Scientist: The surface this binder covers is a mostly helical face of a DinB-like domain-containing protein from Rhodothermus, with leucines and tyrosines set among charged residues.

The target sequence is: MAGKPRDEAELRAALIDQLAYLLREIEALQQVIDLVPEPLQTARPLPEEPSLRETYGMLAAADERVFLPTIRALVAGQTEALALPDDRALQEAEDWNAQPLSAILERLQQARRELVALLRQASPEVWERTVRCGEEAWDLYRYAYFIIQHDTELLRALAYRLHAAHLPGRPRPVV

The starting minibinder, 79 residues long, is: MSRRDRERLFIQIALNRAELAVELKAFRLIIAPASGAYEGYDEAERELEEALEELEEIKELAAAFDDDDDDDDDDDDDR

Predicted structure:
Amino acid sequence: MAGKPRDEAELRAALIDQLAYLLREIEALQQVIDLVPEPLQTARPLPEEPSLRETYGMLAAADERVFLPTIRALVAGQTEALALPDDRALQEAEDWNAQPLSAILERLQQARRELVALLRQASPEVWERTVRCGEEAWDLYRYAYFIIQHDTELLRALAYRLHAAHLPGRPRPVV
Amino acid sequence: MSRRDRERLFIQIALNRAELAVELKAFRLIIAPASGAYEGYDEAERELEEALEELEEIKELAAAFDDDDDDDDDDDDDR
């Protein structure tokens, strides 16, 4: 049993590894993406619910416009506050359905790789610094976990909506 | 960060990984017929079932942690 005392360095590694896990899943998706019909990529089950392209676009935009600039500033010692995404604004920021899904995934990969690299370089002192987030004070452990939650919440909603569209193969949605 | 807060976050990361695995296995089953590739459908369904079982196990660990009934040893109490 390795790592009997689990410490903060192990926690940082676990958070970073979980953020990087998305990269491995996107790589797998790109192997089959050309086989997914375009109507499945652009369909919105309801007008205010994002399509598959919009969901991945929101993830890319969150990294590009919110998380990456915030972490760059934090690492540079230049941030007053940790920014949180406005998912409706990210969905509306671009016409995601007019962009190829493969291009959206490449943008997400590029931004996430840079995000992971910044977190790996950040000193323990940067990780421990508390910074204003709304009316709370967060450190980088809390912020990294928020990013992880945000990824998962968006992807969970997508799988449920695709199942509800009665696709062949009938997987049961997760709660 | 306290030891309990650190262990809670490890459990939360494990929950997140298990939930994401379920979502991605479910996504694979959704797109398999649309791709015209029904080969391996039974295996993909089995993988989803295993991911769901693992998620339930992690949920039980998280619940037990919150109840303090299954607290770890305080081997890591130098904090």

Colleague: The binder lays its first helix along that face, from around target Leu11 to target Leu162. Every structure and binding effect we discuss is computed, not measured. Each trial mutates the parent, meaning the best design so far.

Scientist: Take Glu19 to Lys with Glu23 to Lys. Which is predicted to bind more tightly, variant or parent?

Colleague: The parent. Binder Glu19 forms a salt bridge with target Arg156, whereas Lys19 has no lasting partner. Lys23 still lies against that arginine, so repulsion between positive charges is a plausible cause. Binder Glu7 also loses its salt bridge to target Arg6.

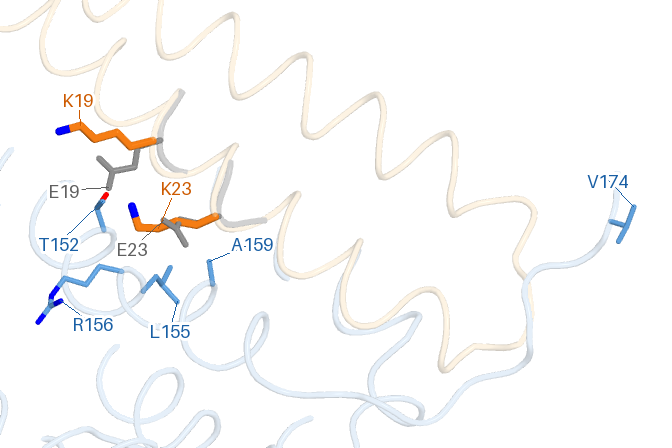
Glu19 to Lys and Glu23 to Lys near target Arg156, with old side chains gray, new ones orange and target residues blue. Throughout, dashed lines are the polar contacts of just the one model drawn; only those that persist from model to model count as bonds in the text.

Scientist: Is Glu23 to Lys with Ala26 to Val expected to enhance or reduce affinity?

Colleague: It is expected to reduce it. Val26 reaches target Ala159 and His163, where alanine has no steady contact, and Lys23 adds target Leu155 and Ala159. But the lysine again sits against target Arg156, which may outweigh the extra packing.

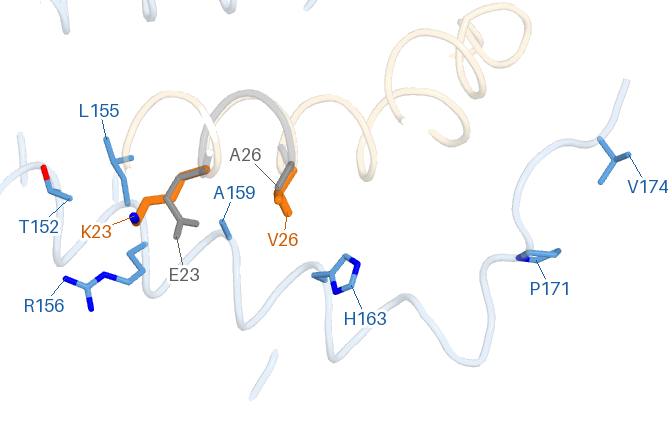
Glu23 to Lys and Ala26 to Val near target Leu155, Arg156, Ala159 and His163.

Scientist: In the model, does Leu9 to Tyr with Ser35 to Arg tighten or loosen the complex?

Colleague: It tightens the modelled complex, and both mutations carry forward. Tyr9 keeps leucine's contacts with target Leu11 and Tyr145, adds Tyr141, and hydrogen-bonds to the Arg142 backbone. An aromatic ring with a polar tip seems to suit this patch. Binder position 35 makes no steady contact either way, though the pairing leaves the credit unresolved. Elsewhere, binder Ala26 and Leu52 pick up target Pro173 and Val174, respectively.

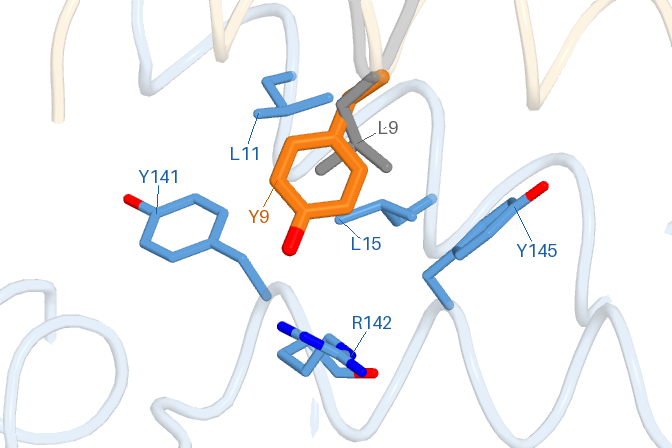
Leu9 to Tyr among target Leu11, Tyr141, Arg142 and Tyr145.

Scientist: Compare Met1 to Thr plus Leu29 to Arg with this new parent. Which binds more tightly?

Colleague: The parent, by a large predicted margin. Thr1 keeps the backbone hydrogen bond to target Glu8 but loses methionine's packing against Leu11 and Tyr141. Arg29 loses leucine's backbone hydrogen bond to target Arg170, and the contacts with target Pro173 and Val174 go too. Either mutation could be responsible.

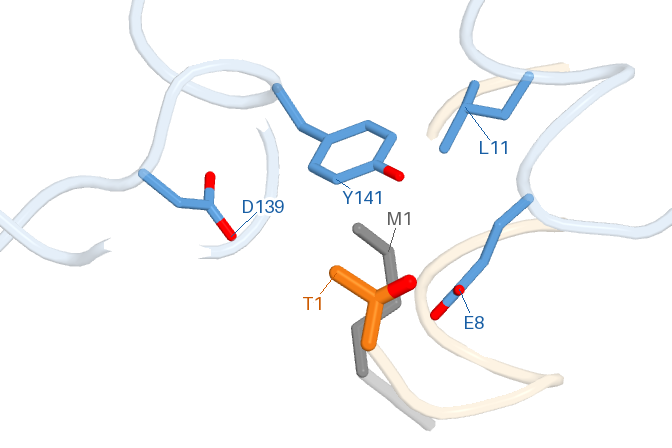
Met1 to Thr near target Glu8, Leu11 and Tyr141.

Scientist: Should Phe10 to Tyr with Leu52 to Met raise or lower affinity?

Colleague: The prediction is lower. Phe10 rests against target Arg6, Glu10, Leu11 and Ala14. Tyr10 keeps only Ala14 of these and turns to the start of the target chain, hydrogen-bonding to the Ala2 and Gly3 backbone. That may be a poor trade for the original packing. Met52 also loses target Val174, and binder Glu7 loses its salt bridge, although binder Arg6 gains one with target Glu8.

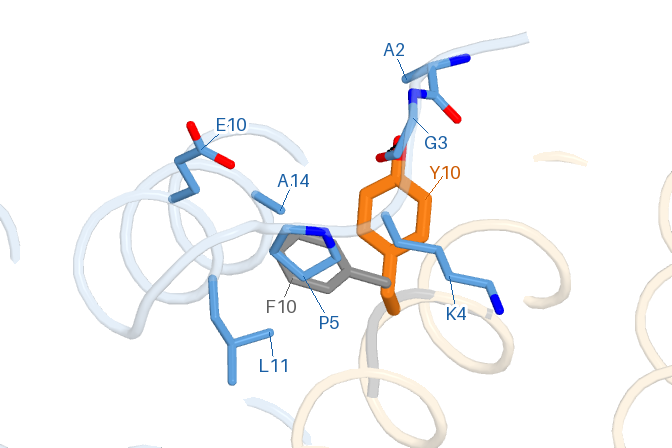
Phe10 to Tyr near target Ala2, Gly3, Leu11 and Ala14.

Scientist: Does Glu7 to Asp with Leu52 to Ile tighten or loosen the modelled complex?

Colleague: It loosens it. Asp7 keeps the charge but loses the salt bridge to target Arg6, perhaps because it is one carbon shorter. Ile52 loses target Val174, binder Ala26 loses target Pro173, and the binder shifts position, so the cause is hard to localize.

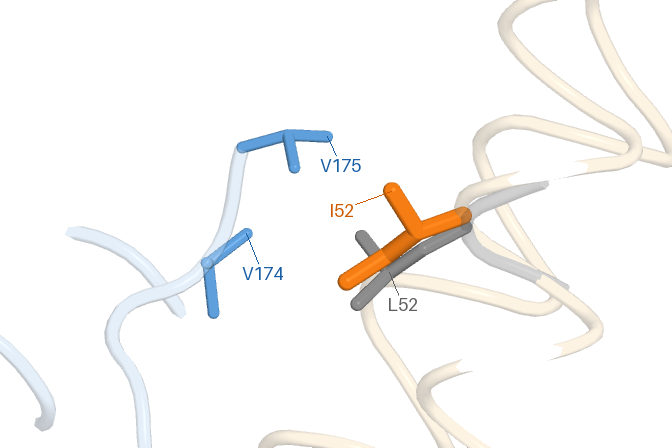
Leu52 to Ile near target Val174 and Val175.

Scientist: Which is the tighter predicted binder, the parent or Asn16 to Ala with Leu24 to Phe?

Colleague: The variant, which becomes the parent. Leu24 touches only target Glu25, while Phe24 also covers Tyr21 and Leu22. Ala16 gives up asparagine's hydrogen bonds to target Tyr145 and Thr152 and only grazes the surface. Binder Leu20 gains target Thr152, and binder Glu23 gains target Leu155, though contacts with target Val36 and Val174 are lost. The larger ring and smaller alanine may together seat the helix better.

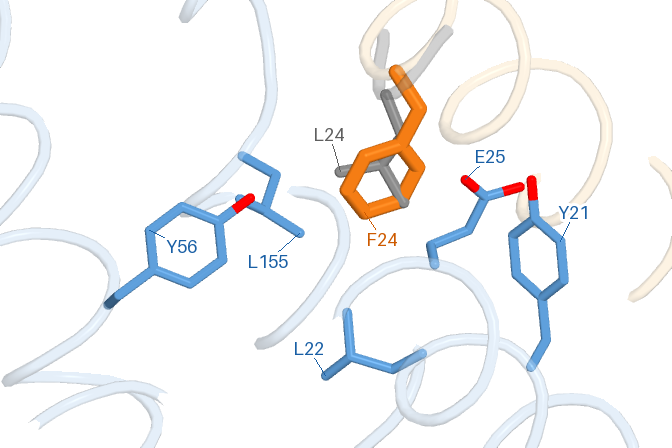
Leu24 to Phe near target Tyr21, Leu22 and Glu25.

Scientist: Is Glu23 to Pro with Leu29 to Val expected to enhance or reduce affinity?

Colleague: A reduction is expected. In this parent, Glu23 hydrogen-bonds to the backbone of target Ala157 and Leu158. Pro23 touches target Leu155 and Ala159 but lacks those bonds. Proline also has no backbone amide hydrogen, so it may disturb the binder's helix. Neither residue at position 29 has a steady partner.

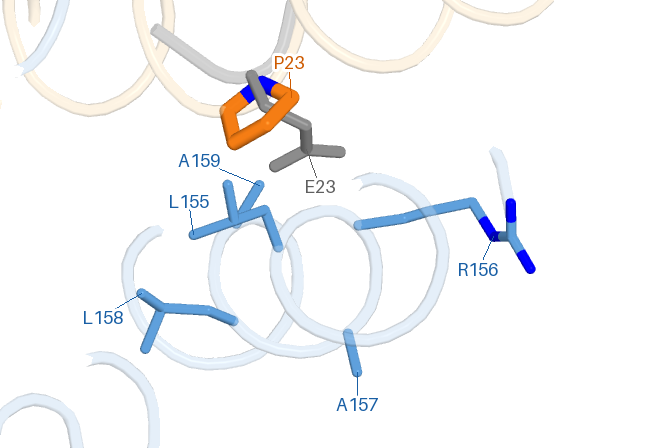
Glu23 to Pro beside target Leu155 through Ala159.

Scientist: What does Arg17 to Val with Tyr41 to Glu do to the modelled complex?

Colleague: It loosens it greatly. Arg17 forms a salt bridge with target Asp17, hydrogen-bonds to Gln18 and lies against Tyr21, while binder Tyr41 touches target Arg170. Valine cannot supply those polar interactions, but the variant cannot be placed reliably, so its contacts and each mutation's share are unknown.

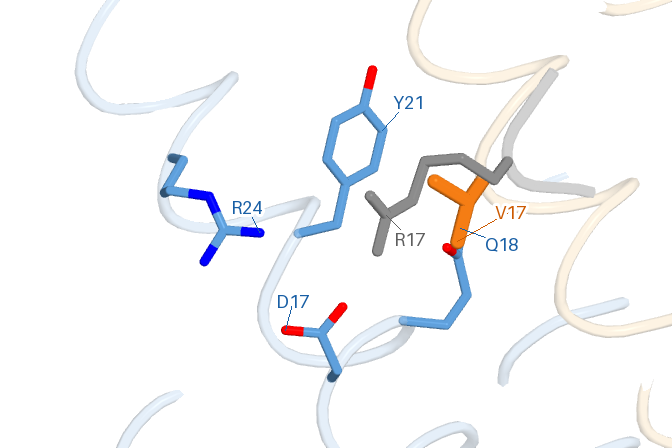
Arg17 to Val, overlaid on the parent's pose, near target Asp17, Gln18, Tyr21 and Arg24.

Scientist: Compare Leu20 to Phe plus Ala34 to Asn with the parent. Which holds the target more tightly?

Colleague: The predictions favor the parent. Phe20 keeps leucine's contacts with target Tyr21, Thr152 and Leu155 and adds Leu22 and Asp151. However, binder Phe24 loses target Tyr21, and binder Arg28 loses its salt bridge to target Glu25, suggesting that the ring crowds its neighbors. Asn34 also trades target Leu35 for Pro37.

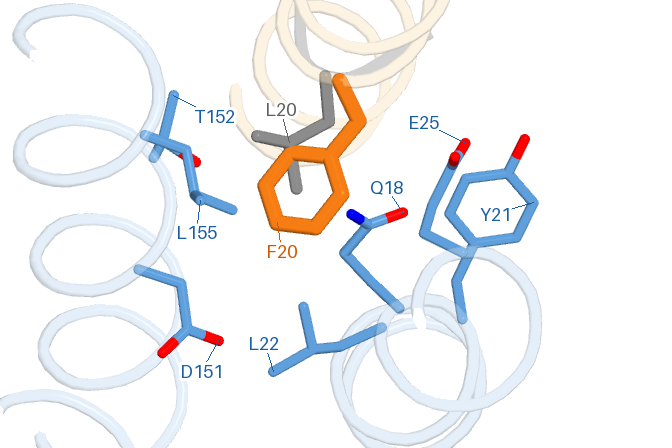
Leu20 to Phe among target Tyr21, Leu22, Asp151, Thr152 and Leu155.

Scientist: Is Glu23 to Ala with Arg79 to Asp expected to help or hurt affinity?

Colleague: Neither, so the parent stays. Ala23 loses glutamate's hydrogen bonds and only brushes the target, while binder position 79 has no steady contact either way. Those bonds may be dispensable, or offset by gains such as a salt bridge from binder Glu45 to target Arg170.

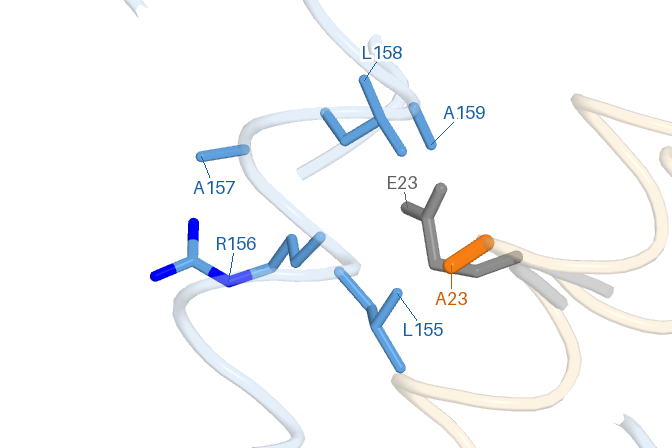
Glu23 to Ala beside target Leu155 through Ala159.

Scientist: Does Gln12 to Arg with Glu19 to Gln tighten or loosen things?

Colleague: Neither; predicted binding is about the same, and the parent stays. Arg12 still lies against target Tyr145 without glutamine's hydrogen bond. Gln19 keeps target Thr152 but loses the Arg156 salt bridge. This suggests that the earlier lysine pair suffers more from added positive charge than from losing that bridge.

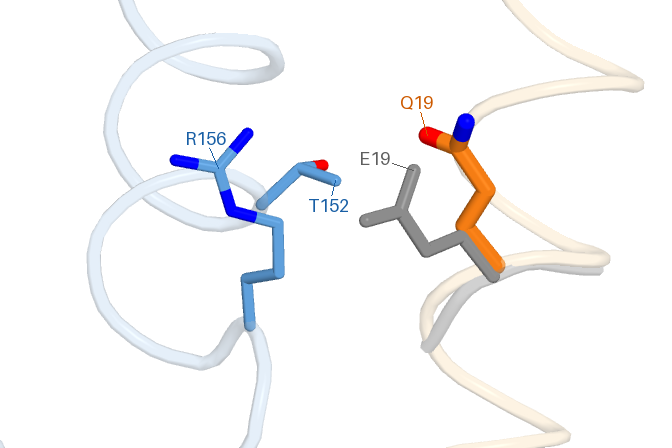
Glu19 to Gln near target Thr152 and Arg156.

Scientist: Between the parent and Ile30 to Ser with Tyr38 to Gln, which is predicted to bind better?

Colleague: They look equivalent, so neither mutation is kept. Ile30 contacts target Ala159, Leu162 and His163, whereas Ser30 scarcely reaches His163. Binder position 38 has no regular partner in either design. The contacts don't explain why the lost packing costs so little.

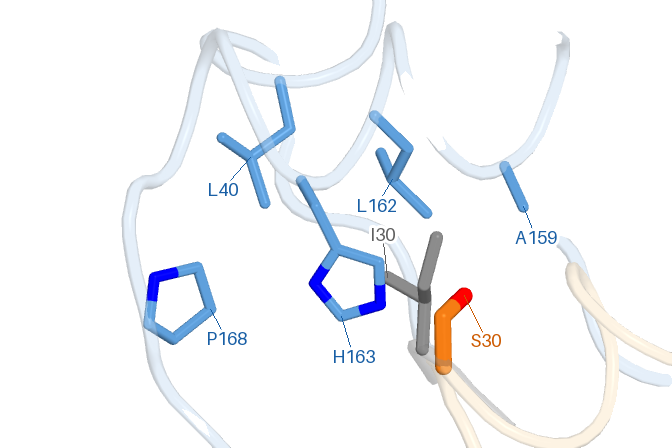
Ile30 to Ser near target Ala159, Leu162 and His163.

Scientist: Would Leu29 to Ala with Ile30 to Phe enhance or reduce affinity?

Colleague: It is expected to do neither, and the parent stays. Phe30 keeps target Leu162 and His163 and exchanges Ala159 for Leu40 and Leu167, while binder Phe24 loses target Tyr21. Position 29 remains unengaged. Binder position 30 appears tolerant of both small and large side chains.

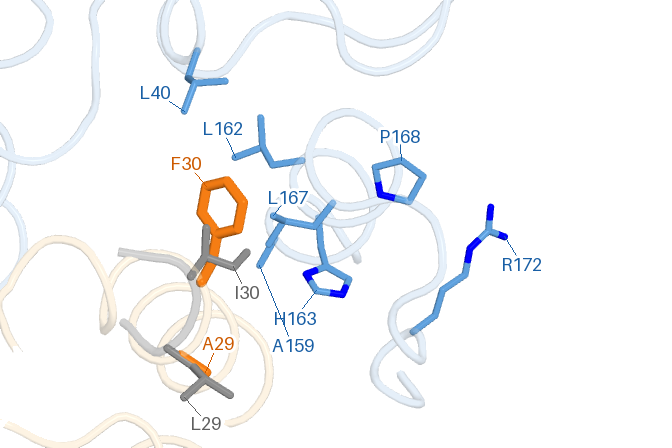
Leu29 to Ala and Ile30 to Phe, with target Leu40, Leu162, His163 and Leu167.

Scientist: In the model, does Ala21 to Gly with Glu23 to Arg tighten or loosen the complex?

Colleague: It loosens it. Arg23 swaps glutamate's hydrogen bonds for one to the target Thr152 backbone and, like lysine, puts positive charge against target Arg156. Gly21 skims target Tyr21 as alanine does, but glycine tends to destabilize helices, so both could contribute.

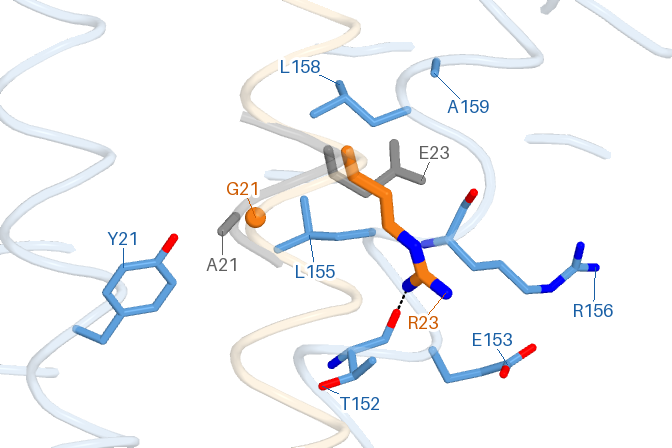
Ala21 to Gly and Glu23 to Arg near target Tyr21, Thr152 and Arg156.

Scientist: Compare Gln12 to Arg plus Glu23 to Ala with the parent. Which binds more tightly?

Colleague: Neither; they are predicted to be equivalent, and the parent stays. Arg12 again touches target Tyr145 without a hydrogen bond, and Ala23 gives up most of glutamate's contact. Binder Phe24 trades target Tyr21 for Leu155. Binder position 23 therefore seems not to require an acid.

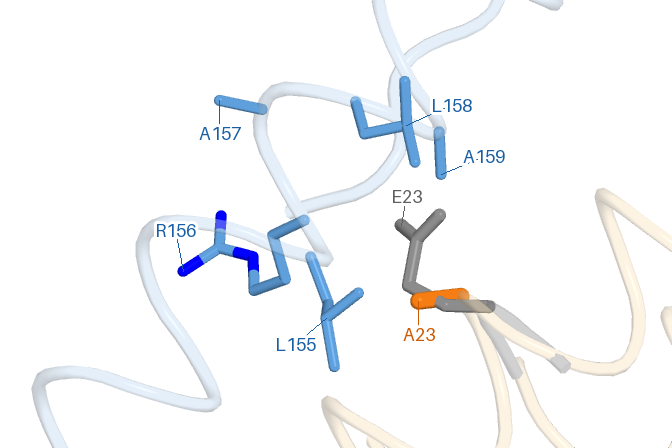
Glu23 to Ala near target Leu155, Arg156 and Ala159.

Scientist: Which design comes out best overall?

Colleague: The one carrying Leu9 to Tyr, Asn16 to Ala, Leu24 to Phe and Ser35 to Arg. It is predicted to bind far better than the starting design, with a confidently modelled interface.

Its sequence is: MSRRDRERYFIQIALARAELAVEFKAFRLIIAPARGAYEGYDEAERELEEALEELEEIKELAAAFDDDDDDDDDDDDDR

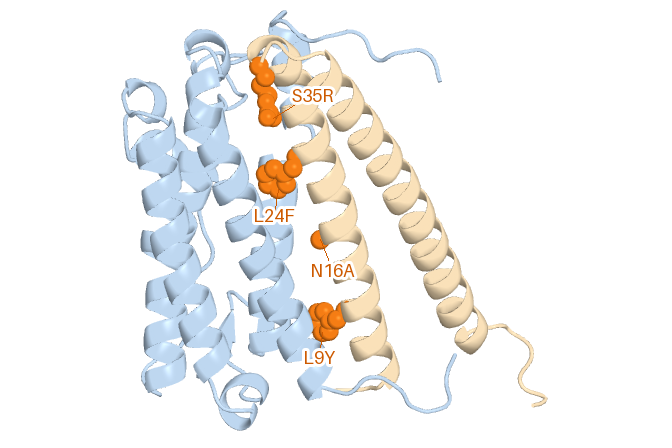
The final complex, with the target pale blue, the binder pale orange and side chains that differ from the start as orange spheres.

Scientist: So what does this target want from a binder?

Colleague: The predictions favor a long helix with aromatic residues at two places: binder Tyr9 against target Tyr141 and Tyr145, and binder Phe24 against target Tyr21 and Leu22, accompanied by a small binder Ala16. On the binder, they also favor keeping Met1, Phe10 and Leu20 for hydrophobic packing, with Glu7 and Arg17 opposite complementary charges. Because the mutations come in pairs, each preference is an inference.

Binder positions 12 and 30 look tolerant, as do Gln at 19 and Ala at 23. The predictions argue against positive charge facing target Arg156, extra bulk at binder position 20, a hydroxyl on the ring at 10, and proline or glycine in the middle of the binding helix.